# Sequence changes in a nanobody against the bacterial adapter protein ClpS

The target is the bacterial ATP-dependent Clp protease adapter protein ClpS.

Target sequence: MYKVLMLNDDYTPMDFVVHILLKYFQKSEDEAVQIMLNVHQTGVGICGVYSFEIAETKVMQVIDDAKRNEHPLQCTLEKE

Starting nanobody, numbered sequentially rather than by an antibody scheme: QVQLVESGGGLVQAEGSLRLSCLVSGDTRNALIEGWYRQAPGKQREFVARILSYMPPAYADSVRGRFTISKDNSKKTLYLQMGSLQPEDTAVYYCRLRMVITYWGQGTQVTVSS

Predicted complex (target, then binder):
Amino acid sequence: MYKVLMLNDDYTPMDFVVHILLKYFQKSEDEAVQIMLNVHQTGVGICGVYSFEIAETKVMQVIDDAKRNEHPLQCTLEKE
Amino acid sequence: QVQLVESGGGLVQAEGSLRLSCLVSGDTRNALIEGWYRQAPGKQREFVARILSYMPPAYADSVRGRFTISKDNSKKTLYLQMGSLQPEDTAVYYCRLRMVITYWGQGTQVTVSS
């Protein structure tokens, strides 16, 4: 199983981070806000845990959406 | 401080329409989610609609196709256009703003008579 990680940066808006978590990671509103705050406060947040193929797909979807909206949001995966 | 003030509620006949307004004051630059909730007598508060910058608006199944959420940033106002109103839509309607914490308005009563 692989963790999908979101990395803090100084440019991506907080409401975009919440959008990503709601859209691609099936988070509730409260969960999405909490993960966003964790990213902001600690530099990294766990978006979810998936099989390698699903985690890779999620990372690609996030990067594509961030690119379309011109945000530098970084997203990666790490073996659990 | 952020404050939310609802208006536009009242008594309306079934199949009628109302537009609710929520005037937002204070610093809202960090707003994350805006929406409407309602609470009928004897029931828990329930989601009606929400709007985010990067997604289409979301609606409860019971109101989809009849209600429309929108906002006017120049007027700092969130709207709920309610059409084809039915008696089961009778409730106190609350404006909600999610930032780091959640802000609620005091609510506006909507009563739909048969």
């Amino acid at each position: 199983m692989y963790k999908v990680l979101m990395l803090n940066d100084d440019y991506t808006p907080m409401d975009f981070v919440v959008h990503i978590l709601l859209k691609y990671f099936q988070k509730s509103e409260d969960e999405a806000v909490q993960i966003m705050l964790n990213v902001h406060q600690t530099g990294v947040g766990i978006c979810g845990v998936y099989s390698f193929e699903i985690a890779e797909t999620k990372v690609m979807q996030v990067i594509d959406d961030a690119k379309r909206n011109e945000h530098p949001l970084q997203c990666t995966l790490e073996k659990e | 401080q952020v404050q939310l003030v609802e208006s536009g509620g009242g008594l309306v006949q079934a199949e009628g329409s109302l537009r609710l307004s929520c005037l937002v004051s204070g610093d809202t630059r960090n707003a994350l989610i805006e929406g409407w909730y309602r609470q009928a007598p004897g029931k828990q508060r329930e989601f009606v609609a929400r709007i985010l910058s990067y997604m289409p608006p979301a609606y409860a199944d019971s109101v989809r196709g009849r209600f429309t959420i929108s906002k006017d940033n120049s007027k700092k106002t969130l709207y709920l256009q309610m059409g084809s109103l039915q008696p089961e839509d009778t409730a106190v309607y609350y404006c909600r703003l999610r930032m780091v914490i959640t802000y609620w308005g005091q609510g506006t009563q909507v009563t739909v008579s048969s």

Structures and outcomes alike are computed, not measured: each variant is judged by how a structure prediction model scores its interface with the target.

## 1. Trial 1: Y54D

The first change replaces Tyr54, in the second binding loop (CDR2), with aspartate. In the starting design, which is the first baseline, Tyr54 lies against the target's Asp15, Phe16, His19 and Asn69 and hydrogen-bonds to its His71.

The variant is inferior by the score, and the baseline stands. The model finds no reliable placement for it, so no new contacts can be read. A likely reason is that aspartate is small and negative: it gives up the aromatic surface and brings a second negative charge towards the target's Asp15.

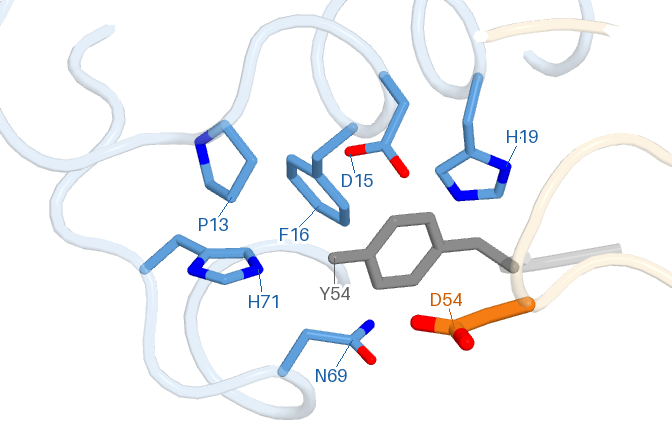
Close-up of Y54D, laid onto the earlier design's pose, with the target's Pro13, Asp15, Phe16, His19, Asn69 and His71; the old side chain is gray, the new one orange and the target's residues blue. Dashes in these pictures mark polar contacts in a single prediction; the description keeps to bonds found in a majority of the models.

## 2. Trial 2: Y54L

The same tyrosine now becomes leucine, which is uncharged and greasy but has neither a ring nor a hydroxyl group. The contacts at stake are the same: Asp15, Phe16, His19 and Asn69 on the target, and the hydrogen bond to His71.

Y54L scores below the baseline, which is kept. Once more the predicted pose is too uncertain to interpret. Since leucine adds no charge, the result suggests that greasiness alone does not replace what tyrosine offers here, namely an aromatic ring with a polar end.

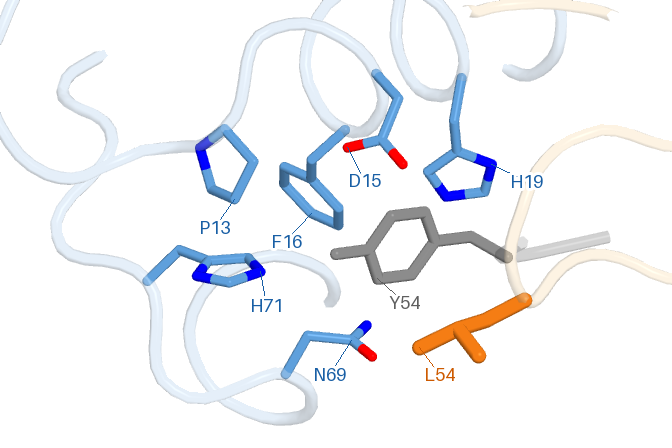
Close-up of Y54L, laid onto the earlier design's pose, with the target's Pro13, Asp15, Phe16, His19, Asn69 and His71.

## 3. Trial 3: L32Q and Y54E

Two changes are made together. Leu32, in the first binding loop (CDR1), packs against the target's Met14, Asp15, Val18 and Val33, and it becomes glutamine. Tyr54, with the contacts already described, becomes glutamate.

The pair is predicted to impair binding, and the baseline does not move. No trustworthy pose emerges. Glutamine is a polar choice for a largely greasy site, and glutamate brings negative charge near Asp15; either could contribute, but the trial cannot separate them.

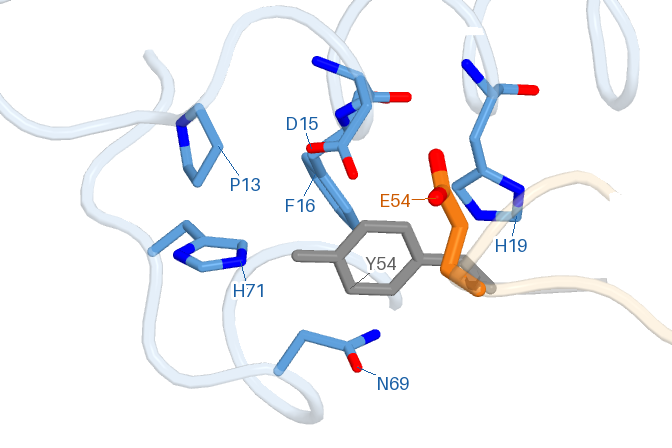
Close-up of Y54E, laid onto the earlier design's pose, with the target's Pro13, Asp15, Phe16, His19, Asn69 and His71.

## 4. Trial 4: R98I

Arg98 sits in the third binding loop (CDR3). In the baseline it forms a salt bridge with the target's Asp30 and also rests against Val33. The change to isoleucine keeps a greasy side chain but removes the positive charge.

By the score, R98I is inferior, so arginine stays. The model no longer places the binder with confidence. The likely cost is the lost charge: isoleucine could still suit Val33, but it cannot pair with Asp30.

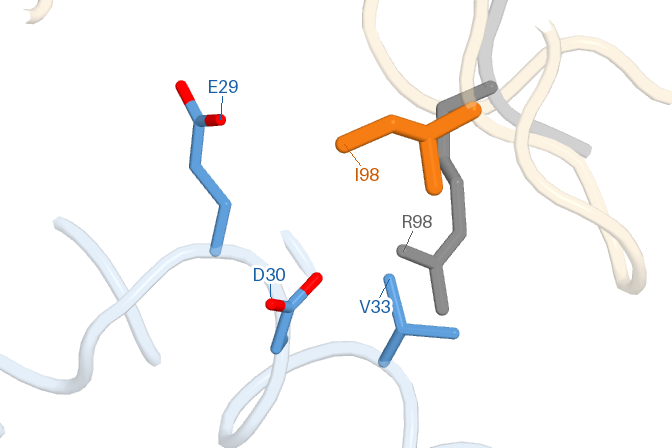
Close-up of R98I with the target's Glu29, Asp30 and Val33.

## 5. Trial 5: I33V and R98K

Here Ile33 in CDR1, which packs on the target's Glu29, is trimmed to valine. At the same time Arg98, the partner of Asp30 and neighbor of Val33, becomes lysine, which keeps the positive charge.

The double variant scores below the baseline and is not carried forward. Its pose, too, is unreliable. Both changes are conservative, so the contacts do not explain the drop; one can only infer that a positive charge at position 98 was not enough to preserve the score in this combination.

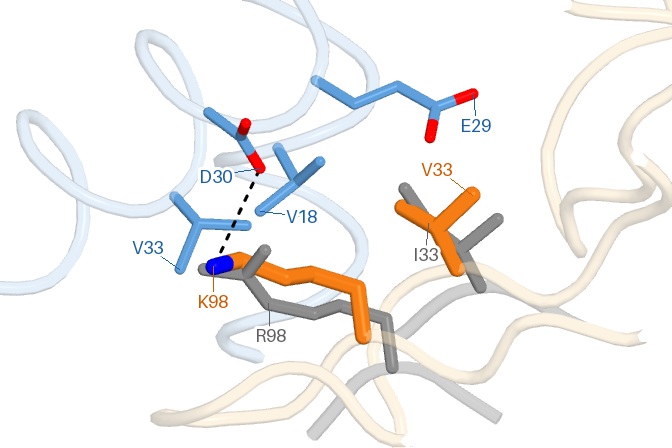
Close-up of R98K and I33V with the target's Val18, Glu29, Asp30 and Val33.

## 6. Trial 6: N30D and M55D

Asn30 in CDR1 has no steady contact with the target, while Met55 in CDR2 packs on the target's His19. Both become aspartate.

The score is essentially unchanged, and the baseline remains. Asp55 now forms a salt bridge with the target's Lys23, whereas Asp30 of the binder still touches nothing steadily. Elsewhere, the binder's Ile33 reaches Val18, Tyr37 hydrogen-bonds to Glu29 and Arg96 pairs with the target's Asp30, but Leu32 loses Val18 and Val100 loses Leu37. The new charge pairs may simply be offset by the lost greasy packing.

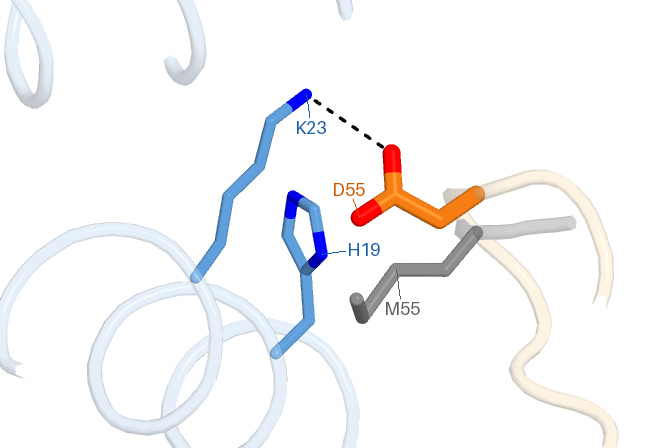
Close-up of M55D with the target's His19 and Lys23.

## 7. Trial 7: Y54D and M55Y

This pair swaps the character of two neighbors in CDR2. Tyr54, with its broad set of contacts from Asp15 to His71, becomes aspartate; Met55, which packs on the target's His19, becomes tyrosine.

The variant is level with the baseline, which is retained. The binder shifts on the target. Asp54 has no steady contact, but Tyr55 packs on Asp15, Phe16 and His19, three residues that Tyr54 used to cover. The binder's Leu52 gains Val18 and His19, and Tyr37 gains a hydrogen bond to Glu29, while Leu32 loses Met14, Asp15 and Val18. It seems plausible that the relocated aromatic ring makes up for the one removed.

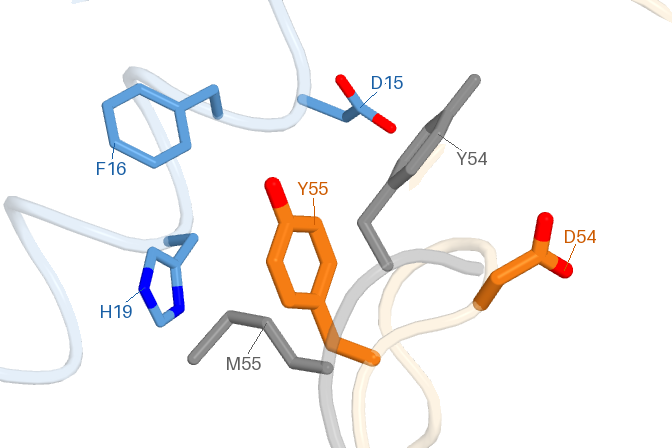
Close-up of Y54D and M55Y, with the old binder laid onto the new pose, and the target's Asp15, Phe16 and His19.

## 8. Trial 8: I33M and S53N

Ile33 in CDR1, packed on the target's Glu29, becomes methionine. Ser53 in CDR2, which hydrogen-bonds to Asp15 on the target, becomes asparagine.

The double variant is far superior by the score. Both changes are carried forward, and the baseline now has Met33 and Asn53. Yet the listed contacts are the same as before: Met33 still packs on Glu29, and Asn53 still hydrogen-bonds to Asp15. The contacts therefore do not explain the large gain, nor does the trial show which change matters more.

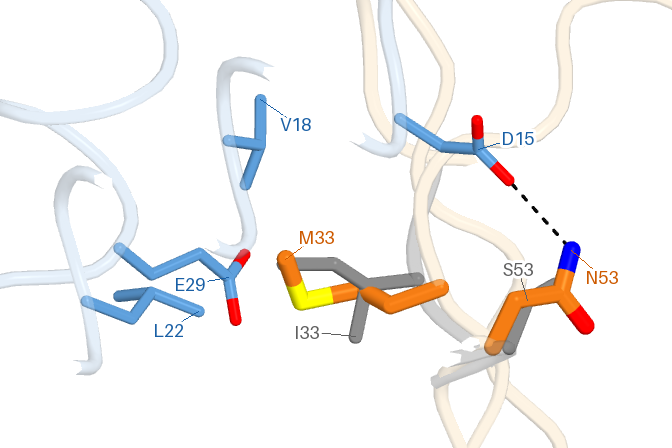
Close-up of I33M and S53N with the target's Asp15, Val18, Leu22 and Glu29.

## 9. Trial 9: N30G and M33F

Asn30, still without a steady contact, becomes glycine. The newly adopted Met33, which packs on the target's Glu29, becomes phenylalanine, a bulkier aromatic residue.

Scores barely differ, and the baseline keeps Asn30 and Met33. Phe33 reaches further than methionine did, packing on Val18 and Leu22 as well as Glu29, and the binder's Arg50 gains a salt bridge with Glu29. These additions bring no predicted benefit, and the contacts do not show why.

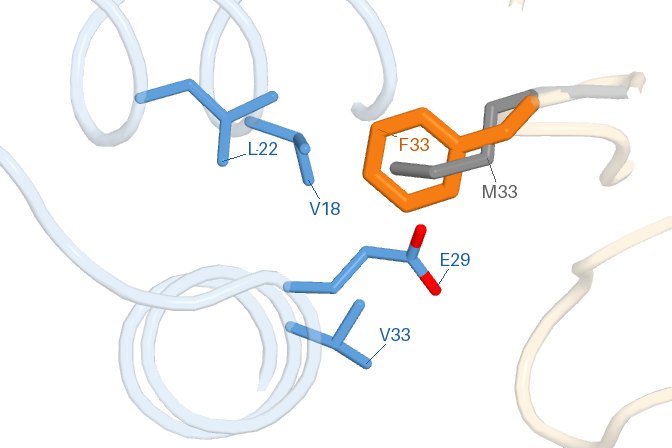
Close-up of M33F with the target's Val18, Leu22, Glu29 and Val33.

## 10. Trial 10: L32Y and R96T

Leu32 in CDR1 now packs on the target's Met14, Asp15, Val18, Val33 and Met36; it becomes tyrosine. Arg96 in CDR3, which forms a salt bridge with Glu29, becomes threonine.

This variant scores far below the baseline, which is unchanged. No dependable pose is predicted. Threonine cannot replace arginine's charge opposite Glu29, and tyrosine is larger and more polar than the leucine it replaces. Either may be at fault, or both.

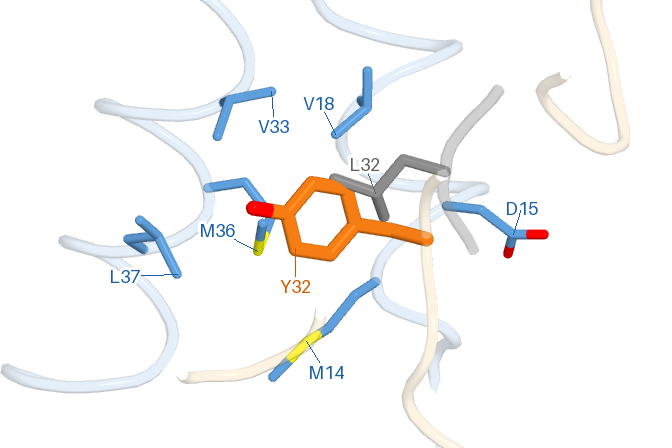
Close-up of L32Y with the target's Met14, Asp15, Val18, Val33, Met36 and Leu37.

## 11. Trial 11: L52M

A single change turns Leu52 in CDR2 into methionine. In the baseline this leucine makes only marginal contact with the target's Leu22.

L52M is predicted to improve binding, and it joins Met33 and Asn53 in the baseline. Met52 packs on both His19 and Leu22. The probable reason is reach: methionine's longer, flexible side chain covers more of this surface while staying greasy.

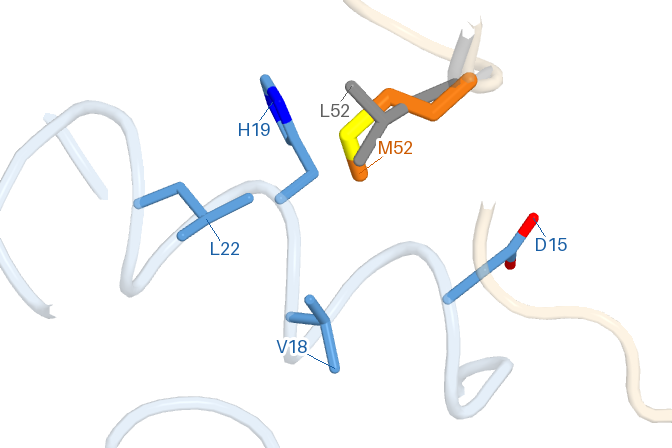
Close-up of L52M with the target's Asp15, Val18, His19 and Leu22.

## 12. Trial 12: R96K and R98H

Two CDR3 arginines change together. Arg96 forms a salt bridge with the target's Glu29 and becomes lysine. Arg98, which in this baseline pairs with both Glu29 and Asp30 and packs on Val33, becomes histidine.

The variant is inferior by the score, and both arginines are kept. Lys96 retains its salt bridge, but His98 has only a hydrogen bond to Asp30 and packing on Val33. The binder's Met33 gains Val18, Tyr37 a hydrogen bond to Glu29 and Arg50 packing on Glu29, while Leu32 loses Val18. Weaker charge pairing at position 98 is a reasonable suspect, though not an isolated one.

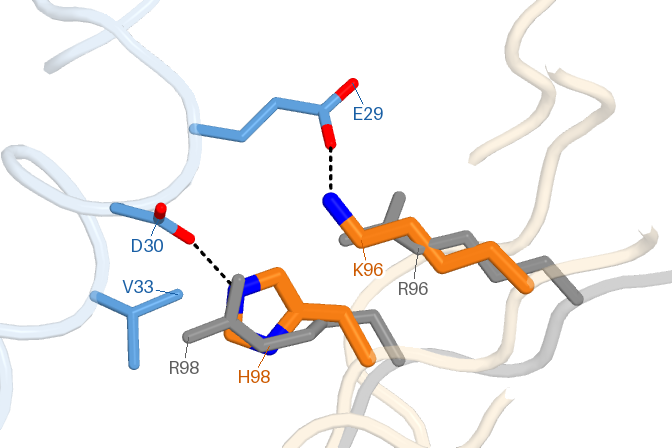
Close-up of R98H and R96K with the target's Glu29, Asp30 and Val33.

## 13. Trial 13: Y54W and R96L

Tyr54 still spans the target's Asp15, Phe16, His19 and Asn69 and hydrogen-bonds to His71. It becomes tryptophan, which is also aromatic but larger. Arg96, the salt-bridge partner of Glu29, becomes leucine.

Binding is predicted to be greatly impaired, so neither change is adopted. The model offers no pose worth reading. Leucine removes the charge that faces Glu29, which probably hurts; whether tryptophan would be tolerated on its own remains open.

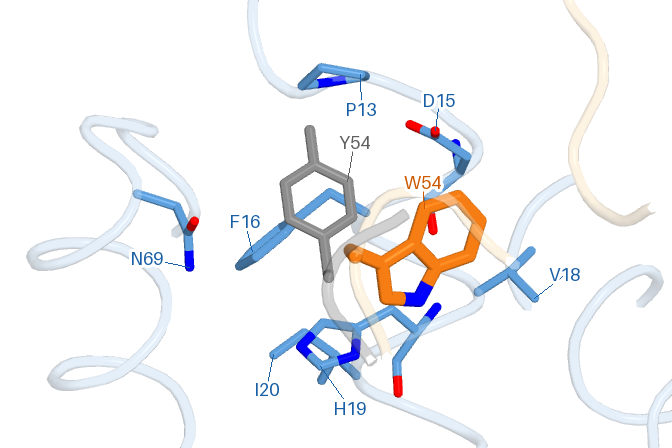
Close-up of Y54W, laid onto the earlier design's pose, with the target's Pro13, Asp15, Phe16, Val18, His19, Ile20 and Asn69.

## 14. Trial 14: N53S and R96Q

Asn53, which hydrogen-bonds to the target's Asp15, returns to the serine of the starting design. Arg96, paired with Glu29, becomes glutamine, which is polar but uncharged.

The result falls far below the baseline, which stays in place. Ser53 keeps the hydrogen bond to Asp15, but Gln96 has no steady contact, and Arg98 loses its salt bridge with Glu29. Arg50 packs on Glu29 and Met55 on Leu22 instead. Lost charge pairing at Glu29 is the likelier cause, although the serine cannot be cleared.

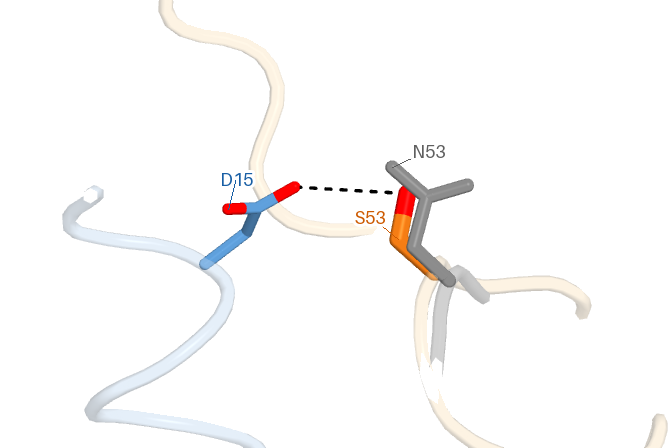
Close-up of N53S with the target's Asp15.

## 15. Trial 15: R98F

Arg98 alone is changed, to phenylalanine. The arginine forms salt bridges with the target's Glu29 and Asp30 and packs on Val33; phenylalanine offers a large aromatic surface without charge.

R98F scores far below the baseline, and arginine remains. No pose can be trusted. As with isoleucine at this position, the simplest inference is that greasy surface cannot stand in for a positive charge beside two acidic residues.

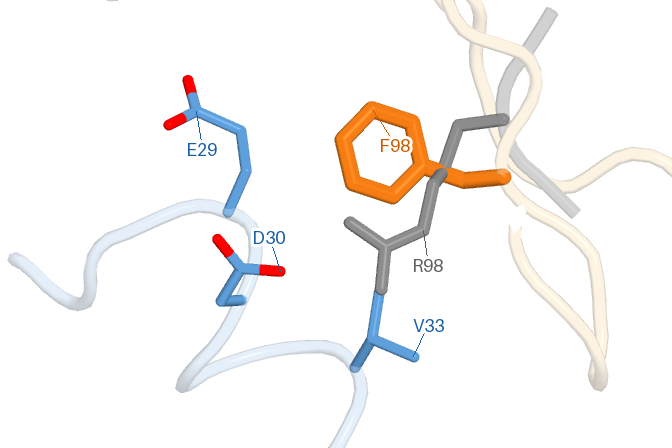
Close-up of R98F with the target's Glu29, Asp30 and Val33.

## 16. Trial 16: M55Q and T102V

Met55 in CDR2, packed on the target's His19, becomes glutamine. Thr102, at the end of CDR3 and without a steady contact, becomes valine.

The pair is superior by the score, and both changes enter the baseline. Gln55 still packs on His19 and now hydrogen-bonds to it, including to its backbone. Val102 makes only a marginal contact with Glu29, on which the binder's Arg98 now also packs. Glutamine's polar end probably helps by adding hydrogen bonds without giving up the packing, but valine's share is untested.

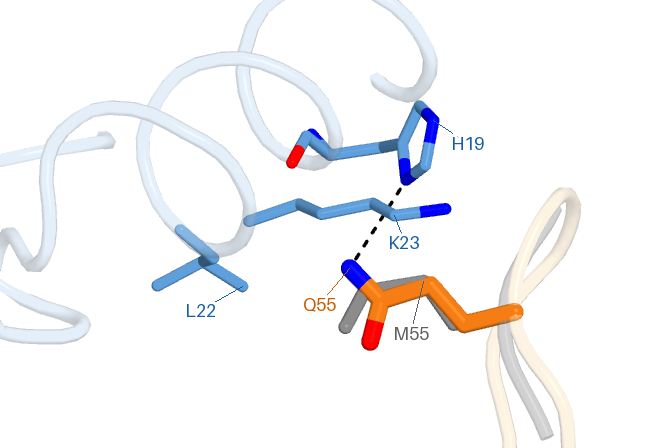
Close-up of M55Q with the target's His19, Leu22 and Lys23.

## 17. Trial 17: N30D and R98V

Asn30 in CDR1 makes a faint contact with the target's Met14 and becomes aspartate. Arg98, which packs on Glu29 and Val33 and forms salt bridges with Glu29 and Asp30, becomes valine.

The variant is far inferior by the score, leaving the baseline as it was. Asp30 of the binder has no steady contact, and Val98 only grazes Val33. Tyr37 and Arg50 pick up a hydrogen bond and a salt bridge with Glu29, and Met52 packs on Val18, but Leu32 loses Val18 and Gln55 loses its packing on His19. The lost charge at position 98 is the most likely cost.

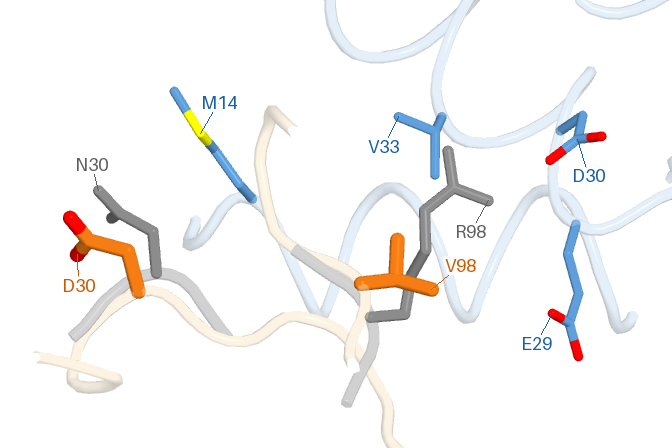
Close-up of R98V and N30D with the target's Met14, Glu29, Asp30 and Val33.

## 18. Trial 18: Y54L and R96K

Tyr54, with its contacts to the target's Asp15, Phe16, His19, Asn69 and His71, becomes leucine. Arg96, in its salt bridge with Glu29, becomes lysine.

This pair scores far below the baseline, and neither change is kept. Lys96 preserves the salt bridge, and Leu32 gains packing on Val33. Leu54, however, touches only Phe16 and His19. The smaller, nonpolar side chain loses much of tyrosine's contact surface and its hydrogen bond, which probably accounts for at least part of the drop.

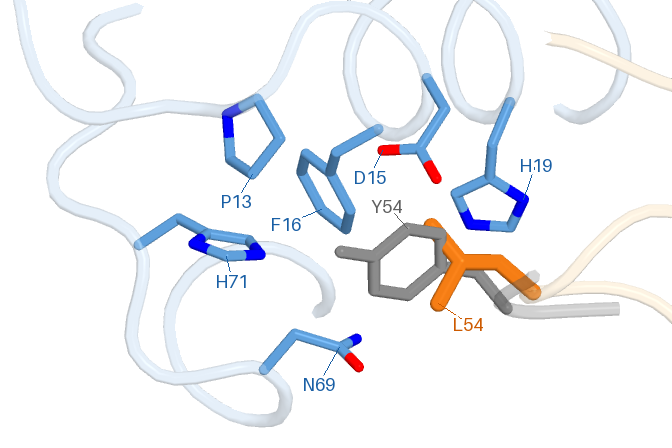
Close-up of Y54L with the target's Pro13, Asp15, Phe16, His19, Asn69 and His71.

## The final design

The best design is the baseline left by trial 16, carrying I33M, L52M, S53N, M55Q and T102V. By the score it is far superior to the starting nanobody.

Final nanobody sequence: QVQLVESGGGLVQAEGSLRLSCLVSGDTRNALMEGWYRQAPGKQREFVARIMNYQPPAYADSVRGRFTISKDNSKKTLYLQMGSLQPEDTAVYYCRLRMVIVYWGQGTQVTVSS

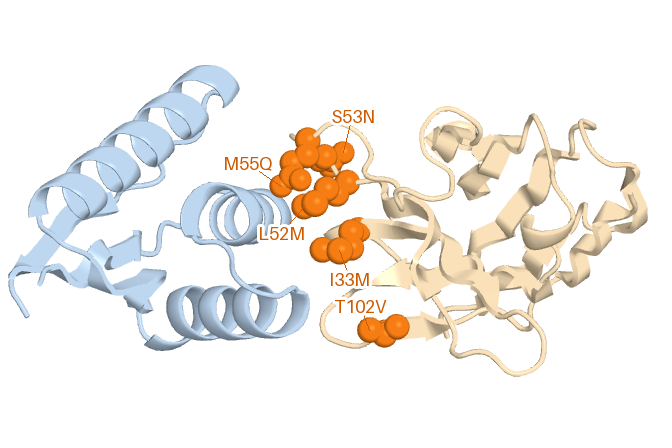
The whole final complex, with the target in pale blue, the binder in pale orange and the side chains that differ from the start as orange spheres.

## What ClpS wants from a binder

The predictions favor a nanobody that meets two kinds of surface. Around the target's Asp15, Phe16, His19 and Asn69, they favor tyrosine at position 54: aspartate and leucine each score worse alone, and no pair that replaces this tyrosine beats its baseline. An aromatic residue at position 55 may partly compensate, but the better-scoring choice there is glutamine, tested together with Val102. Methionine at position 52 has the clearest support, since it was tested alone.

Against the acidic pair Glu29 and Asp30, the predictions favor arginine at position 98. Isoleucine and phenylalanine both fail there alone, and lysine, histidine and valine appear only in pairs that score worse. Arginine at position 96 is also favored, less certainly, because it was never changed alone; even lysine, which keeps the salt bridge, appears only in losing pairs.

Leucine at position 32 suits the greasy patch around Met14, Val18 and Val33, though its replacements were also tested only in pairs. Met33 and Asn53 came in together with a large gain that the contacts do not explain, so they are best kept together. Val100 packs on Leu37 but was never varied, and position 30 shows no clear preference.

What to avoid, on these predictions, is negative charge at position 54 unless an aromatic residue takes over nearby, and loss of positive charge at positions 96 and 98. Nor do extra contacts guarantee a better score, as phenylalanine at position 33 shows.